Biochemist: The target is a bacterial ACB domain-containing protein, with this sequence: MSDLKKKFEAASASVLKAKKDPGNDMKLKLYAHYKQATEGDVKGDKPGFTDFVNRAKYEAWGKLKGMGPDDAMTAYVKLADRVTRED

The starting minibinder is: LKFKPGITEDELIEMLRNDKELKKIFKKEFKKAGYSDETIEKAFEGALILFRKSVKILIEKFKNGEINEKQANKELENFKKQMPKYKYLLQ

Backbone model:
């Protein structure tokens, strides 16, 4: 397992344990980068506009289309550090 | 609570904020998940903030003639059913 993948997995665990709510935008960014890193480009049909949580998740993930897994992991680790640093 | 021609984003959001049935359903689902009353109040406001984008789209679709008033009210009811799913963004 690469050092980057180990950092990514540790960052994910830390985000789950964070006590503060980082807000909608940060949660969506974390979700999107996690999905891009683990599953690649956005999949499936865009949810309807009234299914607003899943649509927001889909749109955030879709913005990262084309980002490679290492870049997504690196970005995730940086976002996670920001979320947990001021906990 | 009802979509009407000429309604603004702010008016529709305020209508939803004051919708007692919506708050009751939202609170019930969050209490089942173990959230405190304080967290539920913050979550309700967070959900309204997130939904404002969909409200803008709904109003635009009505103004553009893509949907009529009956269809707009149907979509608003669909939103109310989806609002408790906001708990999955908190998890």
């Amino acid at each position: 397992m690469s050092d980057l993948k180990k950092k990514f997995e540790a960052a994910s665990a830390s985000v789950l344990k964070a006590k503060k709510d980082p807000g909608n935008d940060m949660k969506l960014k974390l979700y999107a980068h996690y999905k891009q890193a683990t599953e690649g480009d956005v999949k499936g049909d865009k949810p309807g506009f009234t299914d607003f949580v899943n649509r927001a998740k889909y749109e955030a993930w879709g913005k990262l289309k084309g980002m490679g897994p290492d870049d997504a992991m690196t970005a995730y680790v940086k976002l996670a550090d920001r979320v947990t640093r001021e906990d | 609570l009802k979509f009407k021609p000429g309604i603004t984003e702010d008016e529709l959001i305020e209508m939803l904020r004051n919708d007692k049935e919506l708050k009751k359903i939202f609170k019930k689902e969050f209490k089942k998940a173990g959230y405190s009353d304080e967290t539920i109040e913050k979550a309700f406001e967070g959900a309204l903030i997130l939904f404002r984008k969909s409200v803008k789209i709904l109003i635009e679709k009505f103004k553009n003639g893509e949907i009529n008033e009956k269809q707009a009210n149907k979509e608003l009811e669909n939103f109310k059913k989806q609002m408790p799913k906001y708990k999955y963004l908190l998890q």

Structural biologist: Nothing here is measured; structures and outcomes alike are predictions.

Biochemist: With the starting binder as our template, in which direction does leucine in place of Gly46 push binding?

Structural biologist: Sharply downward, by prediction. Gly46, in binder helix 3, hydrogen-bonds through its backbone to target Asn24. Leucine may crowd that approach, but the variant has no reliable pose to check.

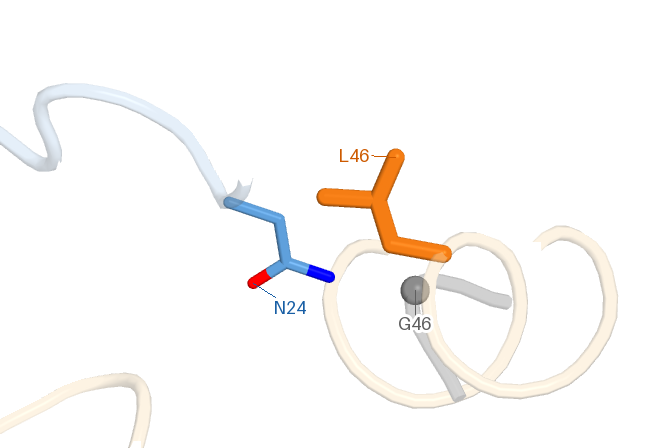
Leucine (orange) in place of binder Gly46 (gray), with target Asn24 in blue. Each close-up shows one of several predicted models, with close polar atoms joined by dashes; a bond that most other predictions lack is treated as absent in the text.

Biochemist: Suppose the binder has arginine in place of Lys61. What happens?

Structural biologist: Binding is predicted to weaken. Lys61, in helix 3, rests against target Phe49. Arginine keeps the charge, so its broader tip may be the difficulty, though its placement is uncertain.

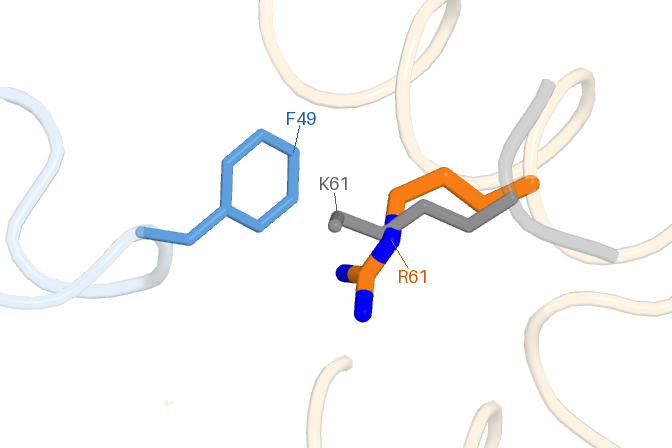
Arginine in place of binder Lys61, with target Phe49.

Biochemist: Is the variant with valine in place of Leu89 going to bind worse?

Structural biologist: Yes, far worse in the model. Leu89 reaches from a binder loop to target Lys27 and Leu28. No convincing complex emerges with valine, which may be too short to cover them.

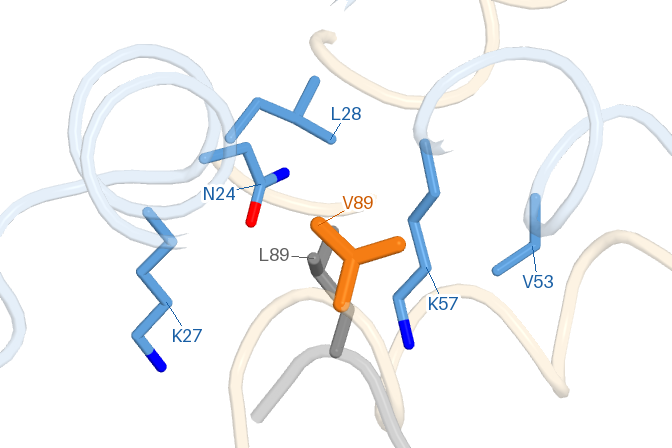
Valine in place of binder Leu89, with target Lys27 and Leu28.

Biochemist: Take histidine in place of Leu50, tyrosine in place of Lys61 and isoleucine in place of Gln82. Is that set worth keeping?

Structural biologist: No, predicted binding declines steeply. In the template, Leu50 touches target Asn24, Phe52 and Val53, Lys61 meets target Phe49, and Gln82, in helix 4, meets target Asp51 and Phe52. Polar histidine may suit this largely hydrophobic patch poorly, but with simultaneous edits and an uncertain pose, none can be singled out.

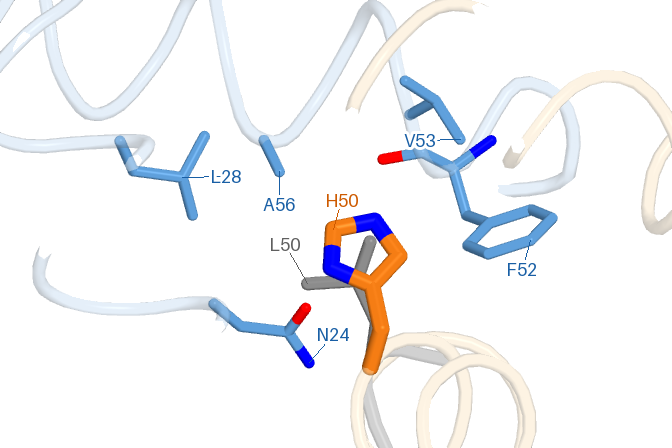
Histidine in place of binder Leu50, overlaid on the template's pose, with target Asn24, Phe52 and Val53.

Biochemist: Does the variant with aspartate in place of Leu89 bind more tightly than the template?

Structural biologist: No, it is computed to bind much less tightly, with no dependable pose. Aspartate could in principle pair with target Lys27, but it gives up leucine's nonpolar contact with that residue and target Leu28. Like valine, it suggests this position needs enough hydrophobic bulk.

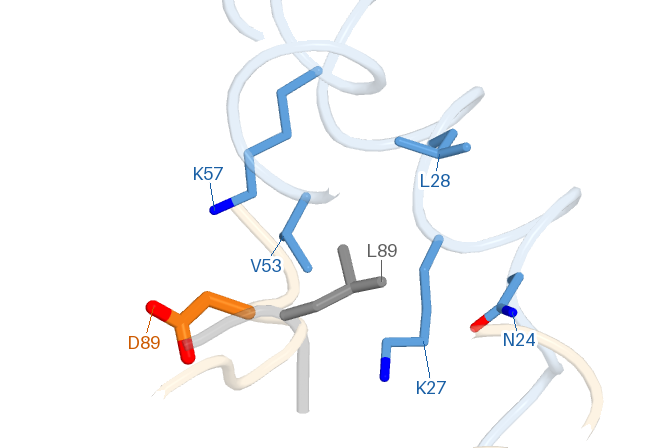
Aspartate in place of binder Leu89, with target Lys27 and Leu28.

Biochemist: Which way does glutamine in place of Tyr86 move binding?

Structural biologist: A long way down, the prediction says. Tyr86, in helix 4, hydrogen-bonds to target Asn24 and lies against it and target Val53. Glutamine can also hydrogen-bond, but probably lacks the ring's reach and surface. Its own contacts are unresolved.

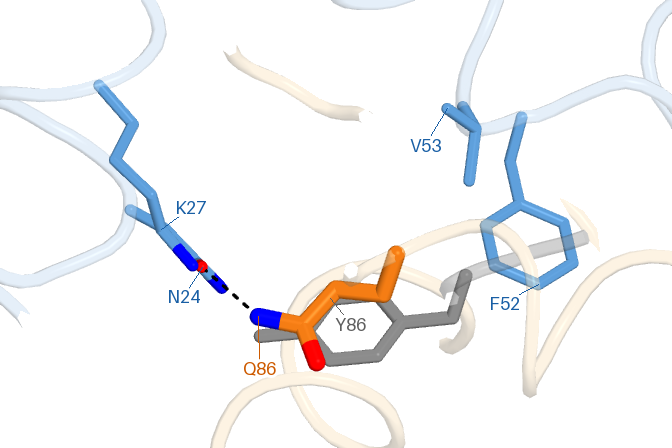
Glutamine in place of binder Tyr86, with target Asn24 and Val53.

Biochemist: Suppose we put leucine in place of Phe51. What happens to binding?

Structural biologist: It is expected to improve greatly, and this variant becomes the template. Both side chains reach target Phe52 from helix 3, and binder Phe79 now also meets target Phe49. The smaller, more flexible leucine may let the binder settle better around those two target rings.

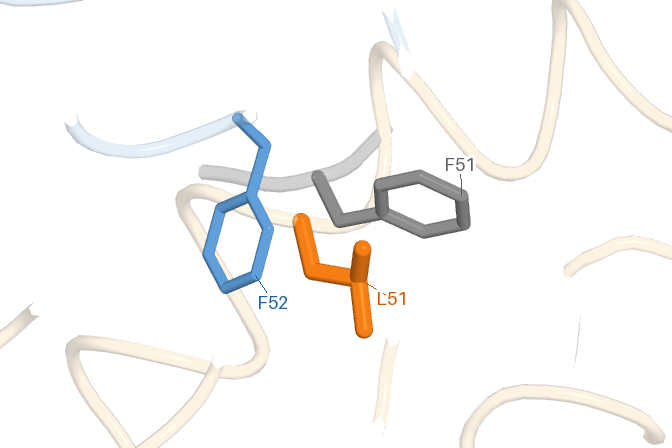
Leucine in place of binder Phe51, with target Phe52.

Biochemist: Will phenylalanine in place of Leu50 make binding worse?

Structural biologist: Yes, predicted binding is much worse. Leu50, in helix 3, now sits against target Phe52, Val53 and Ala56. Phenylalanine adds target Asn24 and Leu28, but target Phe49 loses its backbone hydrogen bond from binder Ser54 and its contact with binder Lys61. The ring may touch more residues while fitting less well.

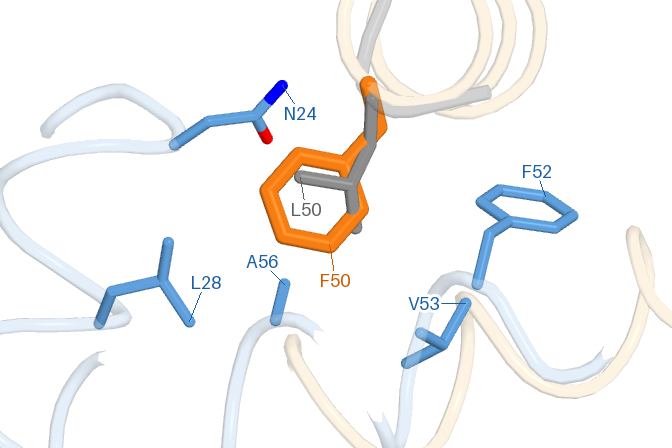
Phenylalanine in place of binder Leu50, with target Asn24, Leu28, Phe52, Val53 and Ala56.

Biochemist: Would glutamine in place of Asn78 be worth keeping?

Structural biologist: Not especially; modelled binding barely changes, so the template stands. Either amide leans from helix 4 onto target Thr50, and the extra length seems to add nothing.

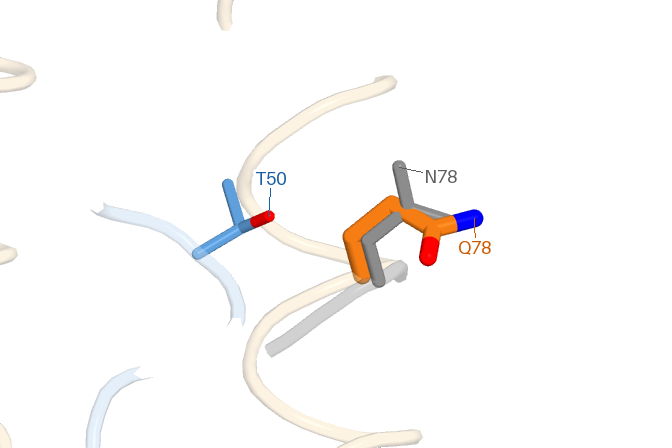
Glutamine in place of binder Asn78, with target Thr50.

Biochemist: Does isoleucine in place of Leu58 give tighter binding than the template?

Structural biologist: No, about as tight by prediction, so leucine stays. Both touch target Phe49 from helix 3. Binder Ser54 and Lys61 lose their hold on that residue, hydrogen bond included, while binder Phe79 gains target Phe52 and binder Lys85 gains target Asp51. These shifts may cancel, so losing the hydrogen bond need not be costly.

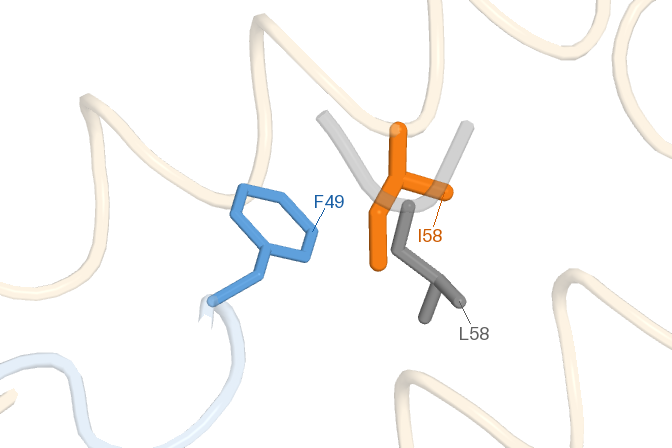
Isoleucine in place of binder Leu58, with target Phe49.

Biochemist: In which direction does aspartate in place of Gly46 push binding?

Structural biologist: Nowhere much in the model, and glycine remains. The backbone bond to target Asn24 survives. Aspartate sits near the like-charged target Asp21, but binder Lys42 gains a salt bridge to that residue, perhaps compensating. So glycine is not essential in this template; leucine's earlier cost may reflect its greater bulk or nonpolar character.

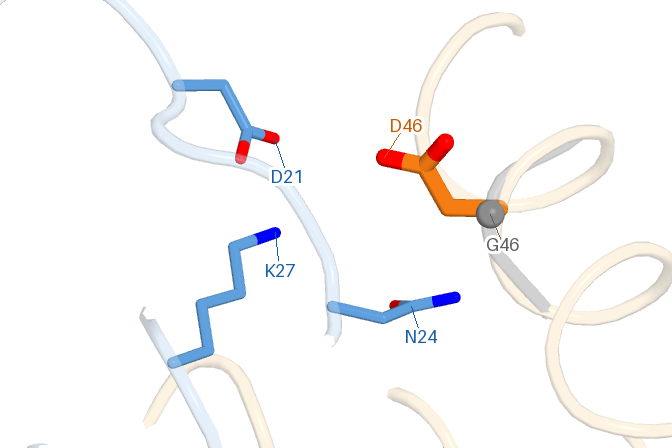
Aspartate in place of binder Gly46, with target Asp21, Asn24 and Lys27.

Biochemist: Suppose glutamate goes in place of the binder's Ile49. What follows?

Structural biologist: Predicted binding improves, and the edit joins the template. Isoleucine, in helix 3, only grazes target Asn24, whereas glutamate hydrogen-bonds to it. A carboxylate is a natural partner for that amide, which plausibly explains the gain. Binder Tyr86 also picks up target Val53.

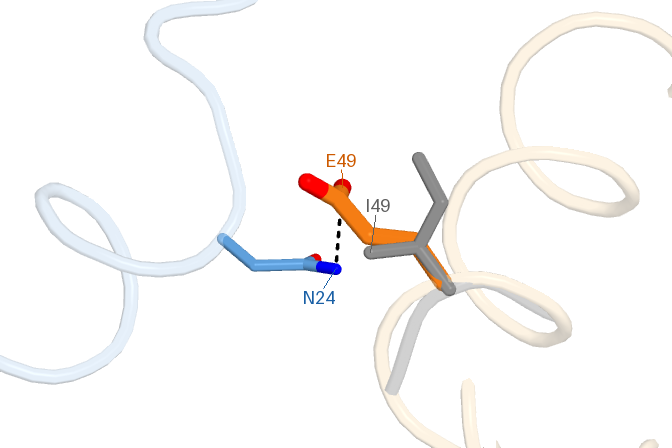
Glutamate in place of binder Ile49, with target Asn24.

Biochemist: Is the variant with glutamine in place of Thr39 going to bind worse?

Structural biologist: No, it is predicted to bind better and becomes the template. Thr39, in helix 3, has no consistent target contact. Glutamine just brushes target Lys19, while binder Tyr86 loses target Val53. These contacts don't explain the improvement.

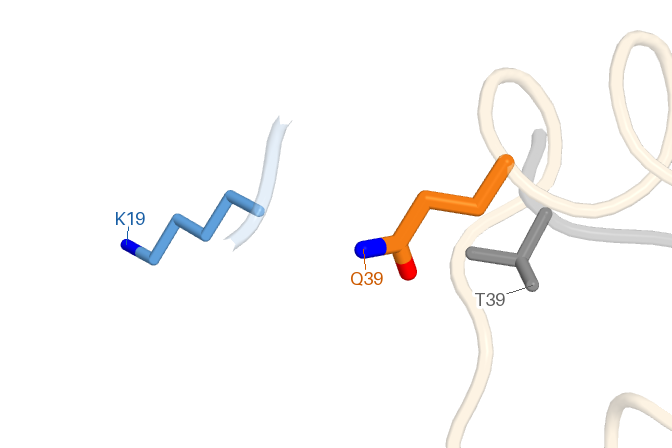
Glutamine in place of binder Thr39, with target Lys19.

Biochemist: Is isoleucine in place of Asn78 worth adopting?

Structural biologist: Not especially; computed binding hardly moves, and the template is unchanged. Asparagine only skims target Thr50 in this template. Isoleucine sits more fully against it, apparently to little benefit.

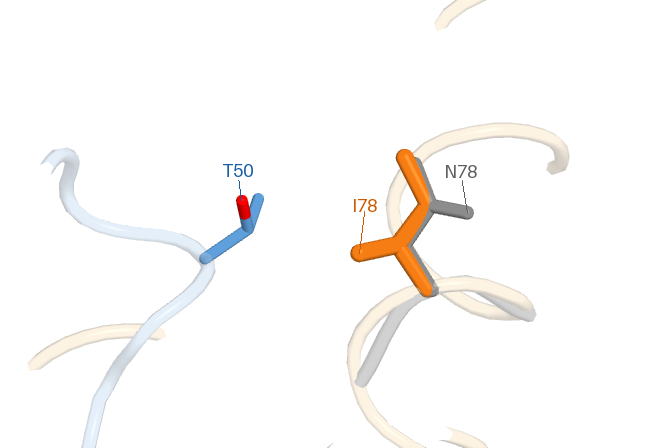
Isoleucine in place of binder Asn78, with target Thr50.

Biochemist: With isoleucine in place of each of Glu75, Asn78 and Leu89, does the variant bind more tightly than the template?

Structural biologist: Yes, more tightly by prediction, and all three are carried forward. In helix 4, Ile75 keeps glutamate's contact with target Phe49 but drops target Thr50, which binder Ile78 covers. Binder Ile89 holds target Lys27 and Leu28 but leaves target Asn24. Binder Leu58 and Gln82 ease away from target Phe49 and Asp51, respectively. A more hydrophobic helix face may help, and isoleucine, unlike valine, preserves leucine's size at position 89. Still, no single edit earns the credit: Ile78 alone changes little, and the others aren't isolated.

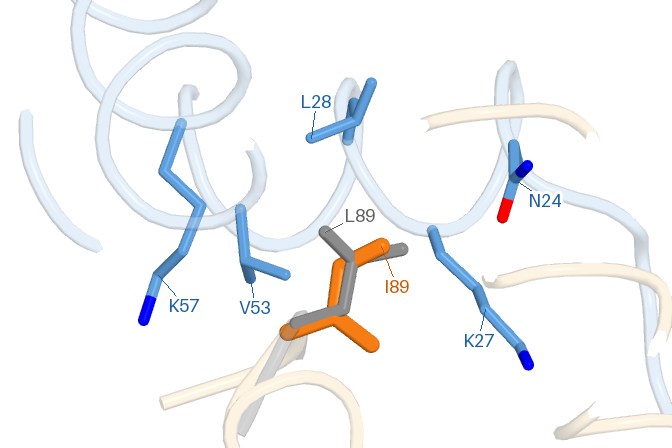
Isoleucine in place of binder Leu89, with target Asn24, Lys27 and Leu28.

Biochemist: Where does glutamine in place of Leu58 push binding?

Structural biologist: Predicted binding stays about level, and the template keeps leucine. Either residue only grazes target Phe49 now, which may be why a polar side chain is tolerated.

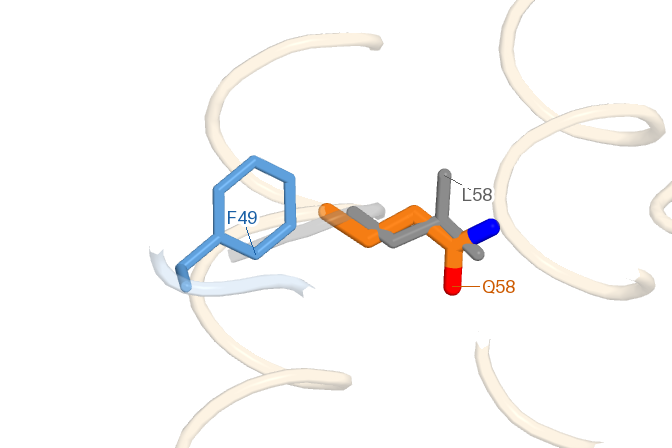
Glutamine in place of binder Leu58, with target Phe49.

Biochemist: Suppose the binder carries lysine in place of Glu49, lysine in place of Gln82 and isoleucine in place of Met83. What happens?

Structural biologist: Little change is expected, so the template stands. Binder Lys49 gives up the hydrogen bond to target Asn24. In helix 4, positions 82 and 83 still touch target Phe52, and Lys82 gains a salt bridge to target Asp51 as binder Lys85 loses its own, along with its contact with target Val53. Target Thr50 passes from binder Ile78 to Ile75. Gains and losses may balance, but the edits can't be separated.

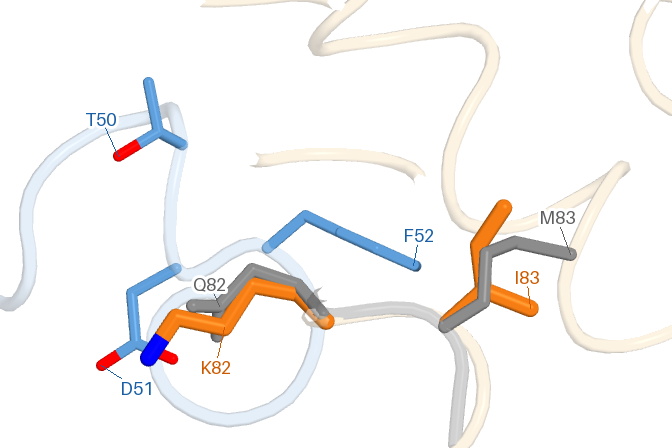
Lysine in place of binder Gln82 and isoleucine in place of binder Met83, with target Thr50, Asp51 and Phe52.

Biochemist: Which design comes out best overall?

Structural biologist: The one carrying Gln39, Glu49, Leu51, Ile75, Ile78 and Ile89. It has a confidently modelled interface and is predicted to bind far better than the start: LKFKPGITEDELIEMLRNDKELKKIFKKEFKKAGYSDEQIEKAFEGALELLRKSVKILIEKFKNGEINEKQANKILEIFKKQMPKYKYILQ

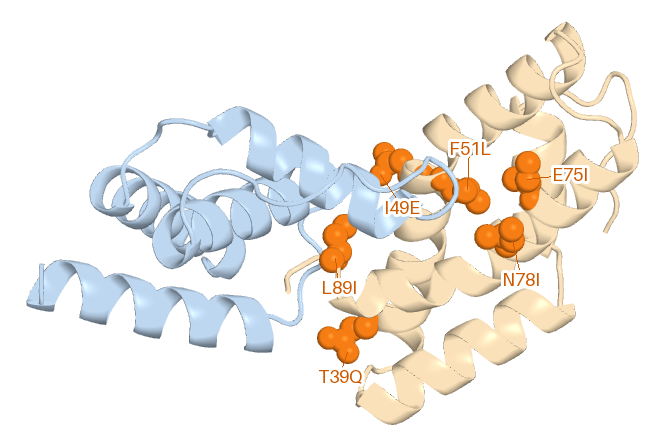
The whole final complex, with the target pale blue, the binder pale orange and side chains that differ from the start as orange spheres.

Biochemist: So what does this target want from a binder?

Structural biologist: The predictions favor a largely hydrophobic face around target Phe49 and Phe52. Binder Ser54, Ile57, Lys61, Ile75 and Phe79 surround the first ring, and binder Leu50, Leu51, Gln82 and Met83 meet the second. Leucine is strongly preferred to phenylalanine at binder positions 50 and 51. At position 89, leucine or isoleucine appears to supply the bulk needed against target Lys27 and Leu28.

They also favor polar partners beside that face. Target Asn24 hydrogen-bonds with binder Glu49, Tyr86 and the Gly46 backbone, while target Asp51 pairs with binder Lys85. Glutamine is preferred to threonine at binder position 39, for unclear reasons, and positions 58 and 78 tolerate both polar and nonpolar side chains.

Besides those phenylalanines, the predictions argue against giving the binder leucine at 46, arginine at 61, glutamine at 86, or valine or aspartate at 89.